The target is elongation factor 1-beta from Thermococcus kodakarensis.

Target sequence: MSDYNLVGVIKVMPTDPDVNLDELEEKLKAVIPEKYGLAKVEREPIAFGLVALKFYVLGRDEEGYSFDEVADIFRQVENVESAEVETVSRI

Starting minibinder sequence: EEEEYSEEEAYDIVYDIIRDIKRRIGEKLDSNTRILLRILDDKYFFMQNTEIGIFLAEVFFRRVRKYLSDEERELIERALSLLRRYYRENQ

Computed backbone of the complex, before any changes:
Amino acid sequence: MSDYNLVGVIKVMPTDPDVNLDELEEKLKAVIPEKYGLAKVEREPIAFGLVALKFYVLGRDEEGYSFDEVADIFRQVENVESAEVETVSRI
Amino acid sequence: EEEEYSEEEAYDIVYDIIRDIKRRIGEKLDSNTRILLRILDDKYFFMQNTEIGIFLAEVFFRRVRKYLSDEERELIERALSLLRRYYRENQ
Repeated sequence: MSDYNLVGVIKVMPTDPDVNLDELEEKLKAVIPEKYGLAKVEREPIAFGLVALKFYVLGRDEEGYSFDEVADIFRQVENVESAEVETVSRI
Repeated sequence: EEEEYSEEEAYDIVYDIIRDIKRRIGEKLDSNTRILLRILDDKYFFMQNTEIGIFLAEVFFRRVRKYLSDEERELIERALSLLRRYYRENQ
């Protein structure tokens, strides 16, 4: 078990309201580098049927960890309009 | 003559105490502690990721220890210890 000390909340916007959120969530979970942890995925209704996926990613405050790296990886996935680090919290 | 909680009962104990803390003092917690609470206030979280769940629960309960009764502290320690044993036995 890794001694994580940071949580990064990465907010993912799908390309449109008809995107299959279950499939997108599973694809995004699969591309998170193994060194990170994943604590939670939350769905946040935005507007006009659009729902954001919020990933609570666990990391460390040290070299080799970057929540922006994970957001960059998420942006490469099909049906992702945007992925941004919304919050970084020390745990 | 030892009493042991089932795995389900241990999850219920942890979750019930988390909800009680949220109700009593959620507004008094600092932002970093509130993100832990948001993650842990999801019964299915532990069922999906027991190792990370136990880790985050331990961090959270350490931070809010002063708001817990002696009985609550004992219940949490027993429940988390049992969940950790179940996790190790099923690896």

All structures and binding effects here are predictions, not measurements, and could be mistaken.

What happens when the binder has serine in place of Asn32, in helix 2, and alanine in place of Phe45, in helix 3? The variant scores below the starting design, which remains the baseline. Asn32 hydrogen-bonds to the backbone of target Arg90, and Phe45 rests on target Ala39. With both shortened, the binder cannot be placed reliably, and neither mutation can be singled out.

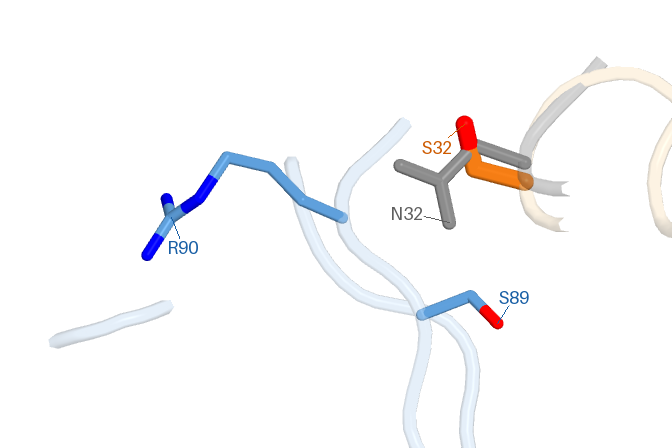
Serine in place of binder Asn32 near target Ser89 and Arg90, with the old side chain gray, the new one orange and target residues blue. Throughout, dashed lines are the polar contacts of just the one model drawn; the description keeps to bonds found in a majority of the models.

How about valine in place of Phe45, with aspartate in place of Leu56 in the binder's helix 4? The predicted effect is strongly negative, and no dependable pose emerges. Leu56 grazes target Ala39, Leu58 and Ile91. A charge may be costly among such nonpolar neighbours, though the valine could also contribute.

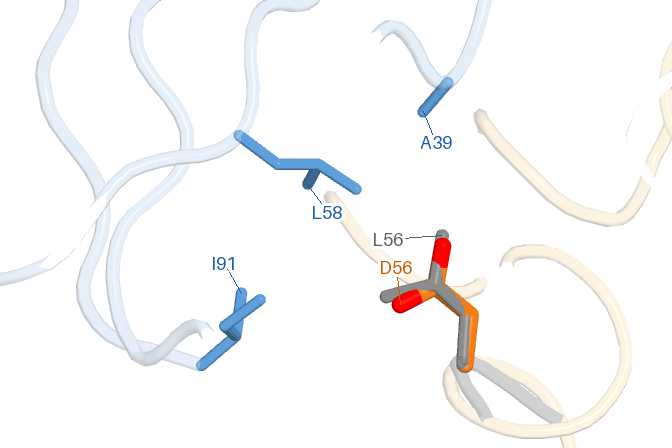
Aspartate in place of binder Leu56, overlaid on the earlier pose, with target Ala39, Leu58 and Ile91.

What if the binder takes serine in place of Glu1, at its tip, and arginine in place of Glu51, in helix 4? This design is predicted to bind better and becomes the baseline. Glu51 gives up its contact with target Met1, and neither new residue touches the target steadily, but binder Phe55 gains a contact with target Asp3. Shedding negative charge may suit this acidic target, although the step does not separate the two mutations.

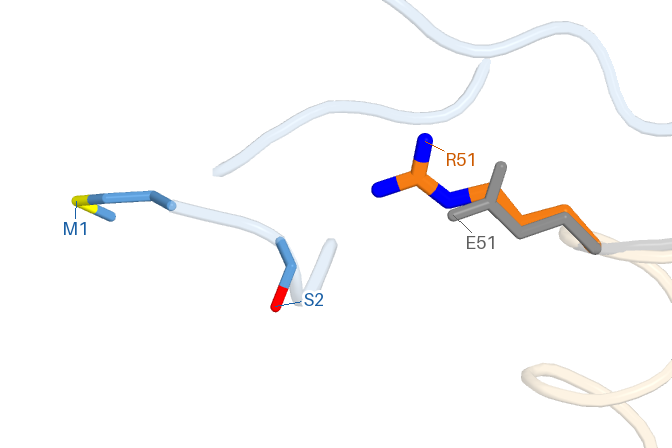
Arginine in place of binder Glu51, with target Met1 and Ser2.

What does methionine in place of Ile39 do in the binder's helix 2? It scores far below the baseline. The isoleucine sits against target Val7, Ala39 and Tyr56, whereas the variant's placement is uncertain. Both side chains are hydrophobic, so these strands probably favor the compact, branched shape over a long, flexible one.

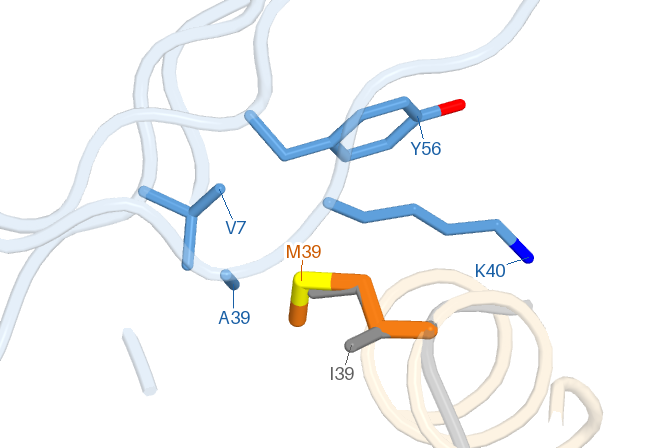
Methionine in place of binder Ile39, overlaid on the earlier pose, with target Val7, Ala39, Lys40 and Tyr56.

How does the binder fare with alanine in place of Leu36, in helix 2, and methionine in place of Ile52, in helix 4? The pair is predicted to be very harmful. Leu36 meets target Ile91, while Ile52 covers target Gly37, Ala39 and Leu58. Two nonpolar patches may be disturbed at once, but there is no trustworthy pose to confirm it.

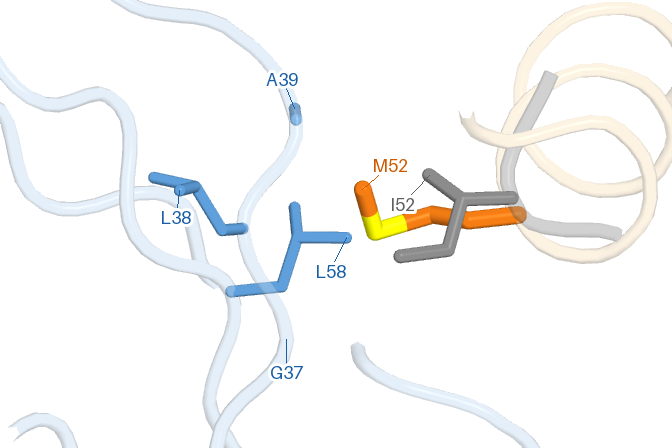
Methionine in place of binder Ile52, overlaid on the earlier pose, with target Gly37, Leu38, Ala39 and Leu58.

And serine in place of binder Phe45, on its own? The predicted effect is positive, and the mutation is kept. Where the ring lay on target Ala39, the serine lies against target Lys40, and a small polar group may be a better neighbour for that lysine. The ring is evidently dispensable, so its loss alone is unlikely to explain the earlier steps with alanine and valine.

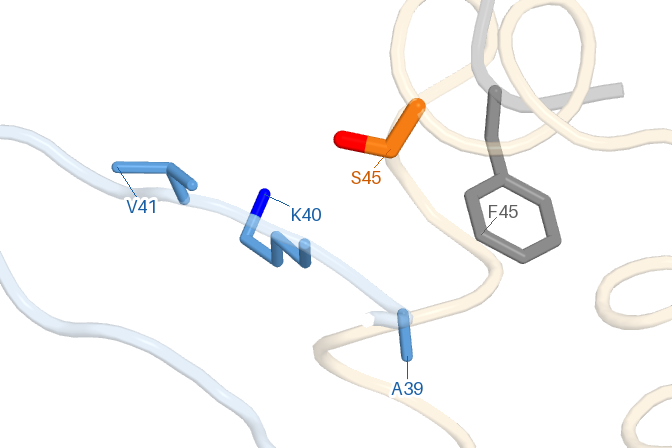
Serine in place of binder Phe45, with target Ala39, Lys40 and Val41.

What comes of phenylalanine in place of Ile35, in the binder's helix 2, together with valine in place of Ile52? The variant is predicted to bind much worse. The phenylalanine keeps Ile35's contacts with target Val7, Tyr56 and Ser89 and adds Val9, while the valine adds target Leu38. Elsewhere, despite some further gains, binder Asn32 stops resting on target Arg90 and binder Ile39 leaves target Ala39. Reaching more residues need not mean fitting better.

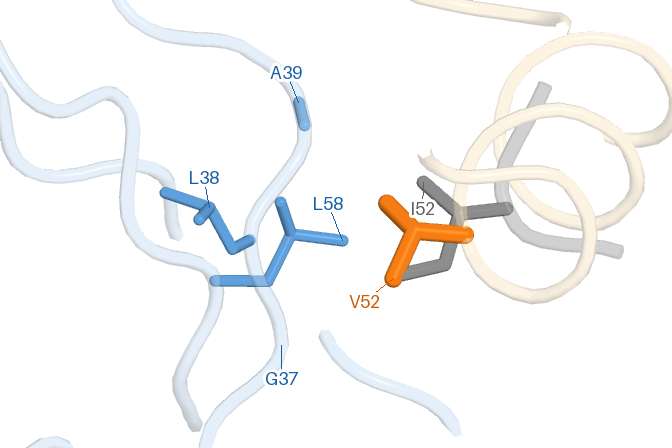
Valine in place of binder Ile52, with target Gly37, Leu38, Ala39 and Leu58.

What does phenylalanine in place of binder Ile35 do alone? It too scores far below the baseline. The ring again reaches target Val9, but binder Arg38 loses its salt bridge to target Glu42 and its hydrogen bond to target Tyr56, and binder Ile39 again parts from target Ala39. The added bulk seems to shift helix 2 out of its seat.

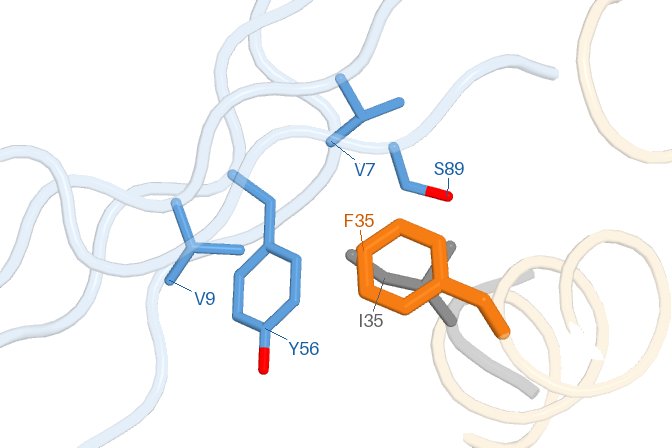
Phenylalanine in place of binder Ile35, with target Val7, Val9, Tyr56 and Ser89.

Where does the binder stand with tryptophan in place of Tyr15, in helix 1, and serine in place of Asn32? This step is predicted to be harmful. Neither aromatic residue at position 15 holds a contact with the target. The serine only brushes target Ser89 and Arg90, without asparagine's hydrogen bond to the backbone, and binder Ile35 slips off target Ser89. That makes serine the likelier cause, though it is not isolated.

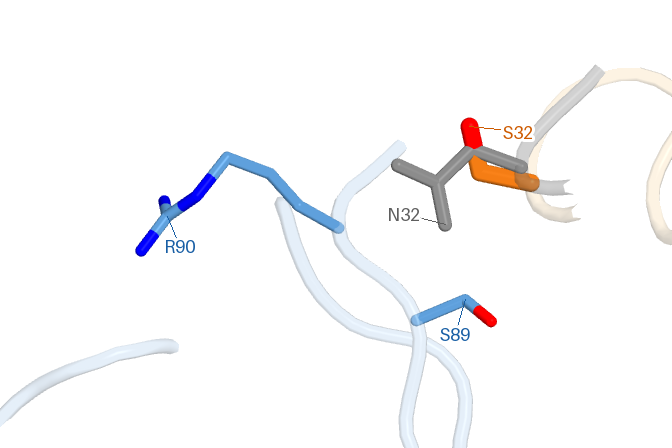
Serine in place of binder Asn32, with target Ser89 and Arg90.

How does methionine in place of binder Ile52 behave as a single mutation? It is predicted to bind worse. Methionine keeps target Leu58 and reaches Tyr4 but abandons Gly37 and Ala39, and binder Ser45 loses touch with target Lys40. As at position 39, isoleucine appears to match the strand surface better.

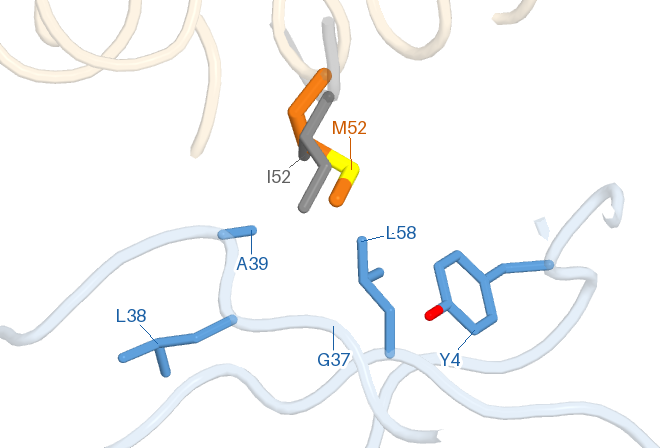
Methionine in place of binder Ile52, with target Tyr4, Gly37, Leu38, Ala39 and Leu58.

What about histidine in place of Arg38, in the binder's helix 2? It scores above the baseline and is carried forward. Arginine's salt bridge with target Glu42 becomes a hydrogen bond, while the hydrogen bond and packing with target Tyr56 persist. Histidine may serve the same partners with less flexibility to give up, and with less positive charge near the target's lysines.

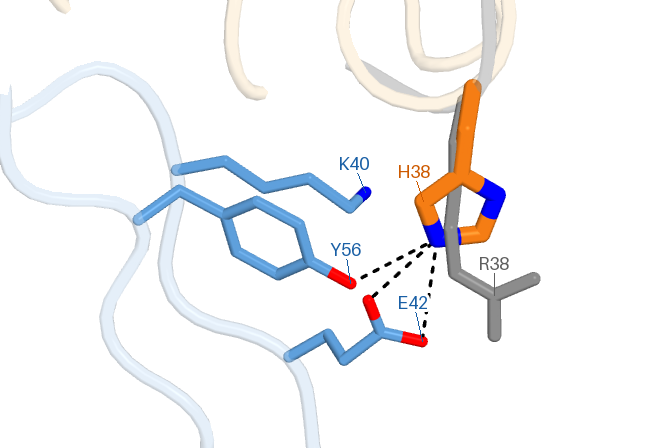
Histidine in place of binder Arg38, with target Lys40, Glu42 and Tyr56.

With His38 in the binder, what is the effect of phenylalanine in place of Ile35? The predicted effect is negative. Once more the ring adds target Val9 while binder Ile39 loses target Ala39. New hydrogen bonds, from binder Asn32 to target Ser89 and from binder Asn49 to the backbone of target Ala39, apparently do not compensate.

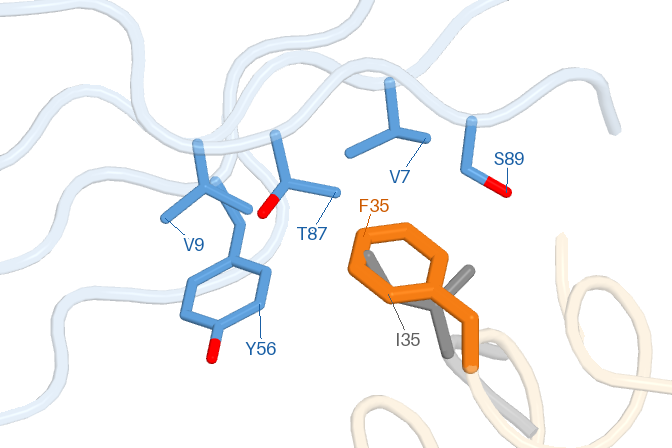
Phenylalanine in place of binder Ile35, with target Val7, Val9, Tyr56, Thr87 and Ser89.

What follows from alanine in place of Ser81, in the binder's helix 5? The mutation is predicted to be harmless, scoring about level with the baseline, and is not kept. Neither side chain has a lasting contact with the target, which fits the lack of change.

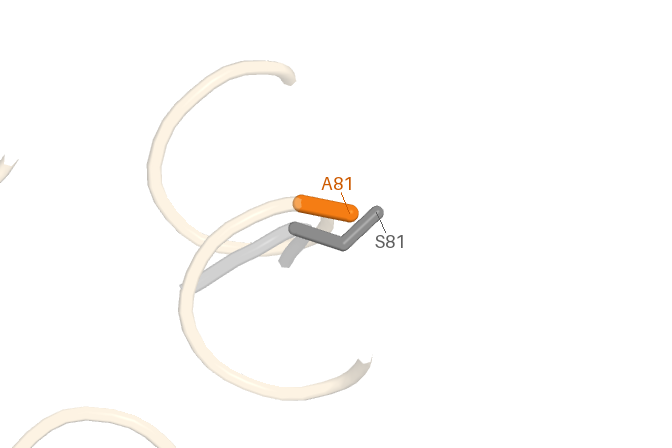
Alanine in place of binder Ser81, with no target residue near enough to draw.

How does the binder respond to proline in place of Leu36 and glutamine in place of Phe55, in helix 4? It is predicted to bind far worse, and its position on the target becomes unclear. In the baseline, Leu36 leans on target Ile91 and Phe55 on target Asp3 and Tyr4. Proline tends to break helices and glutamine lacks an aromatic face, so either could be responsible.

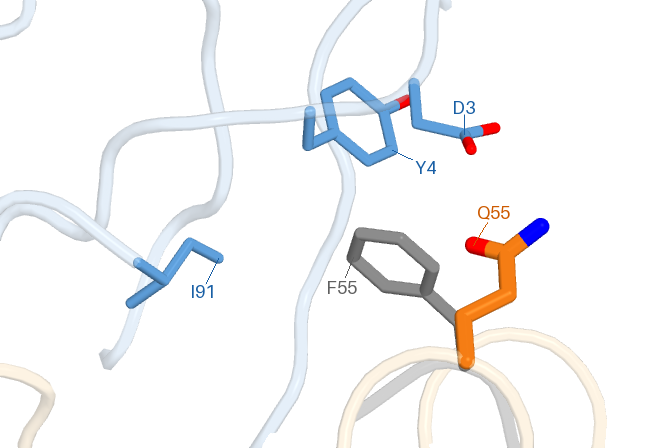
Glutamine in place of binder Phe55, overlaid on the earlier pose, with target Asp3, Tyr4 and Ile91.

What of glycine in place of both Asn32 and Arg63, in the binder's helices 2 and 4? This step scores far below the baseline and yields no reliable pose. The original side chains hydrogen-bond to the backbone of target Arg90 and Ile91, respectively. Glycine has no side chain to do so and may also loosen each helix, though each mutation's share is unknown.

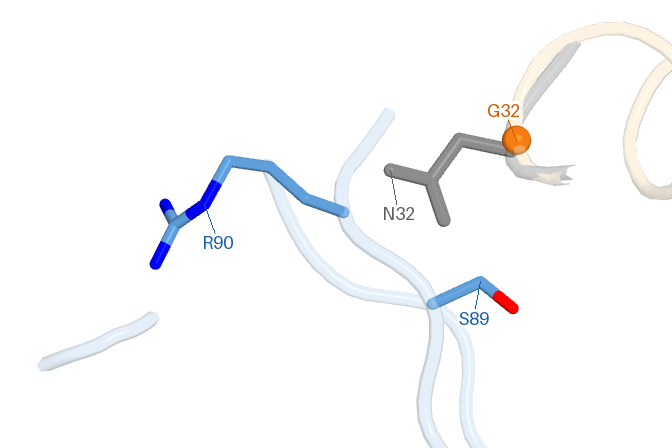
Glycine in place of binder Asn32, overlaid on the earlier pose, with target Ser89 and Arg90.

What happens with asparagine in place of Asp42, in the binder's loop after helix 2? The mutation is predicted to be harmful. Aspartate forms a salt bridge with target Lys40, which asparagine scarcely reaches, and new hydrogen bonds to the target's backbone elsewhere do not make up the difference. Since the two residues are similar in size, the charge is probably what matters.

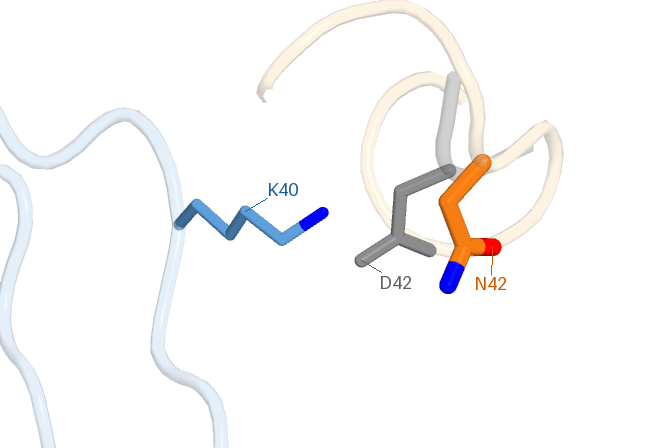
Asparagine in place of binder Asp42, with target Lys40.

The best design overall carries serine in place of Glu1, histidine in place of Arg38, serine in place of Phe45 and arginine in place of Glu51. It is predicted to bind far better than the start, with a confidently modelled interface.

Final sequence: SEEEYSEEEAYDIVYDIIRDIKRRIGEKLDSNTRILLHILDDKYSFMQNTRIGIFLAEVFFRRVRKYLSDEERELIERALSLLRRYYRENQ

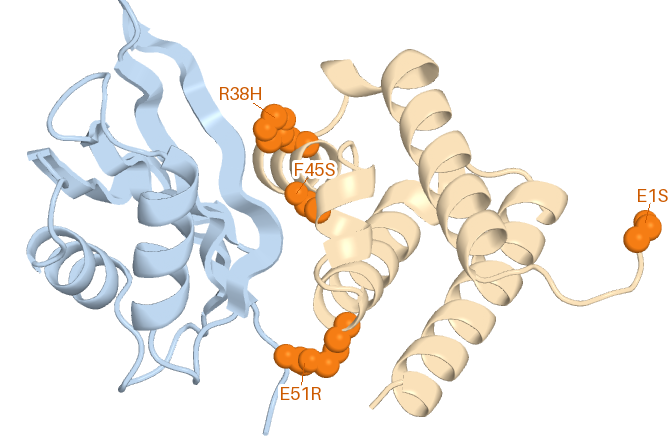
The whole final complex, with the target pale blue, the binder pale orange and side chains that differ from the start as orange spheres.

So what does this target want from a binder? The predictions favor a closely fitted nonpolar centre, with isoleucines at binder positions 35, 39 and 52 covering the target's strands around Val7, Ala39, Tyr56 and Leu58. Beside them, binder Leu36 meets target Ile91, binder Leu56 meets target Leu58, and binder Phe55 lies on target Asp3 and Tyr4, although these three are changed only in pairs of mutations.

Around that centre, the predictions favor histidine at binder position 38 for target Glu42 and Tyr56, and a negative charge at 42 and a small serine at 45 for target Lys40. With support only from paired mutations, they also favor keeping binder Asn32 and Arg63 to hold the backbone at the target's C-terminus, and replacing the glutamates at binder positions 1 and 51.

They disfavor a bulky ring at binder position 35, methionine at 39 or 52, and loss of the charge at 42. Less certainly, they argue against a charge at 56 and against proline or glycine in the helices that face the target.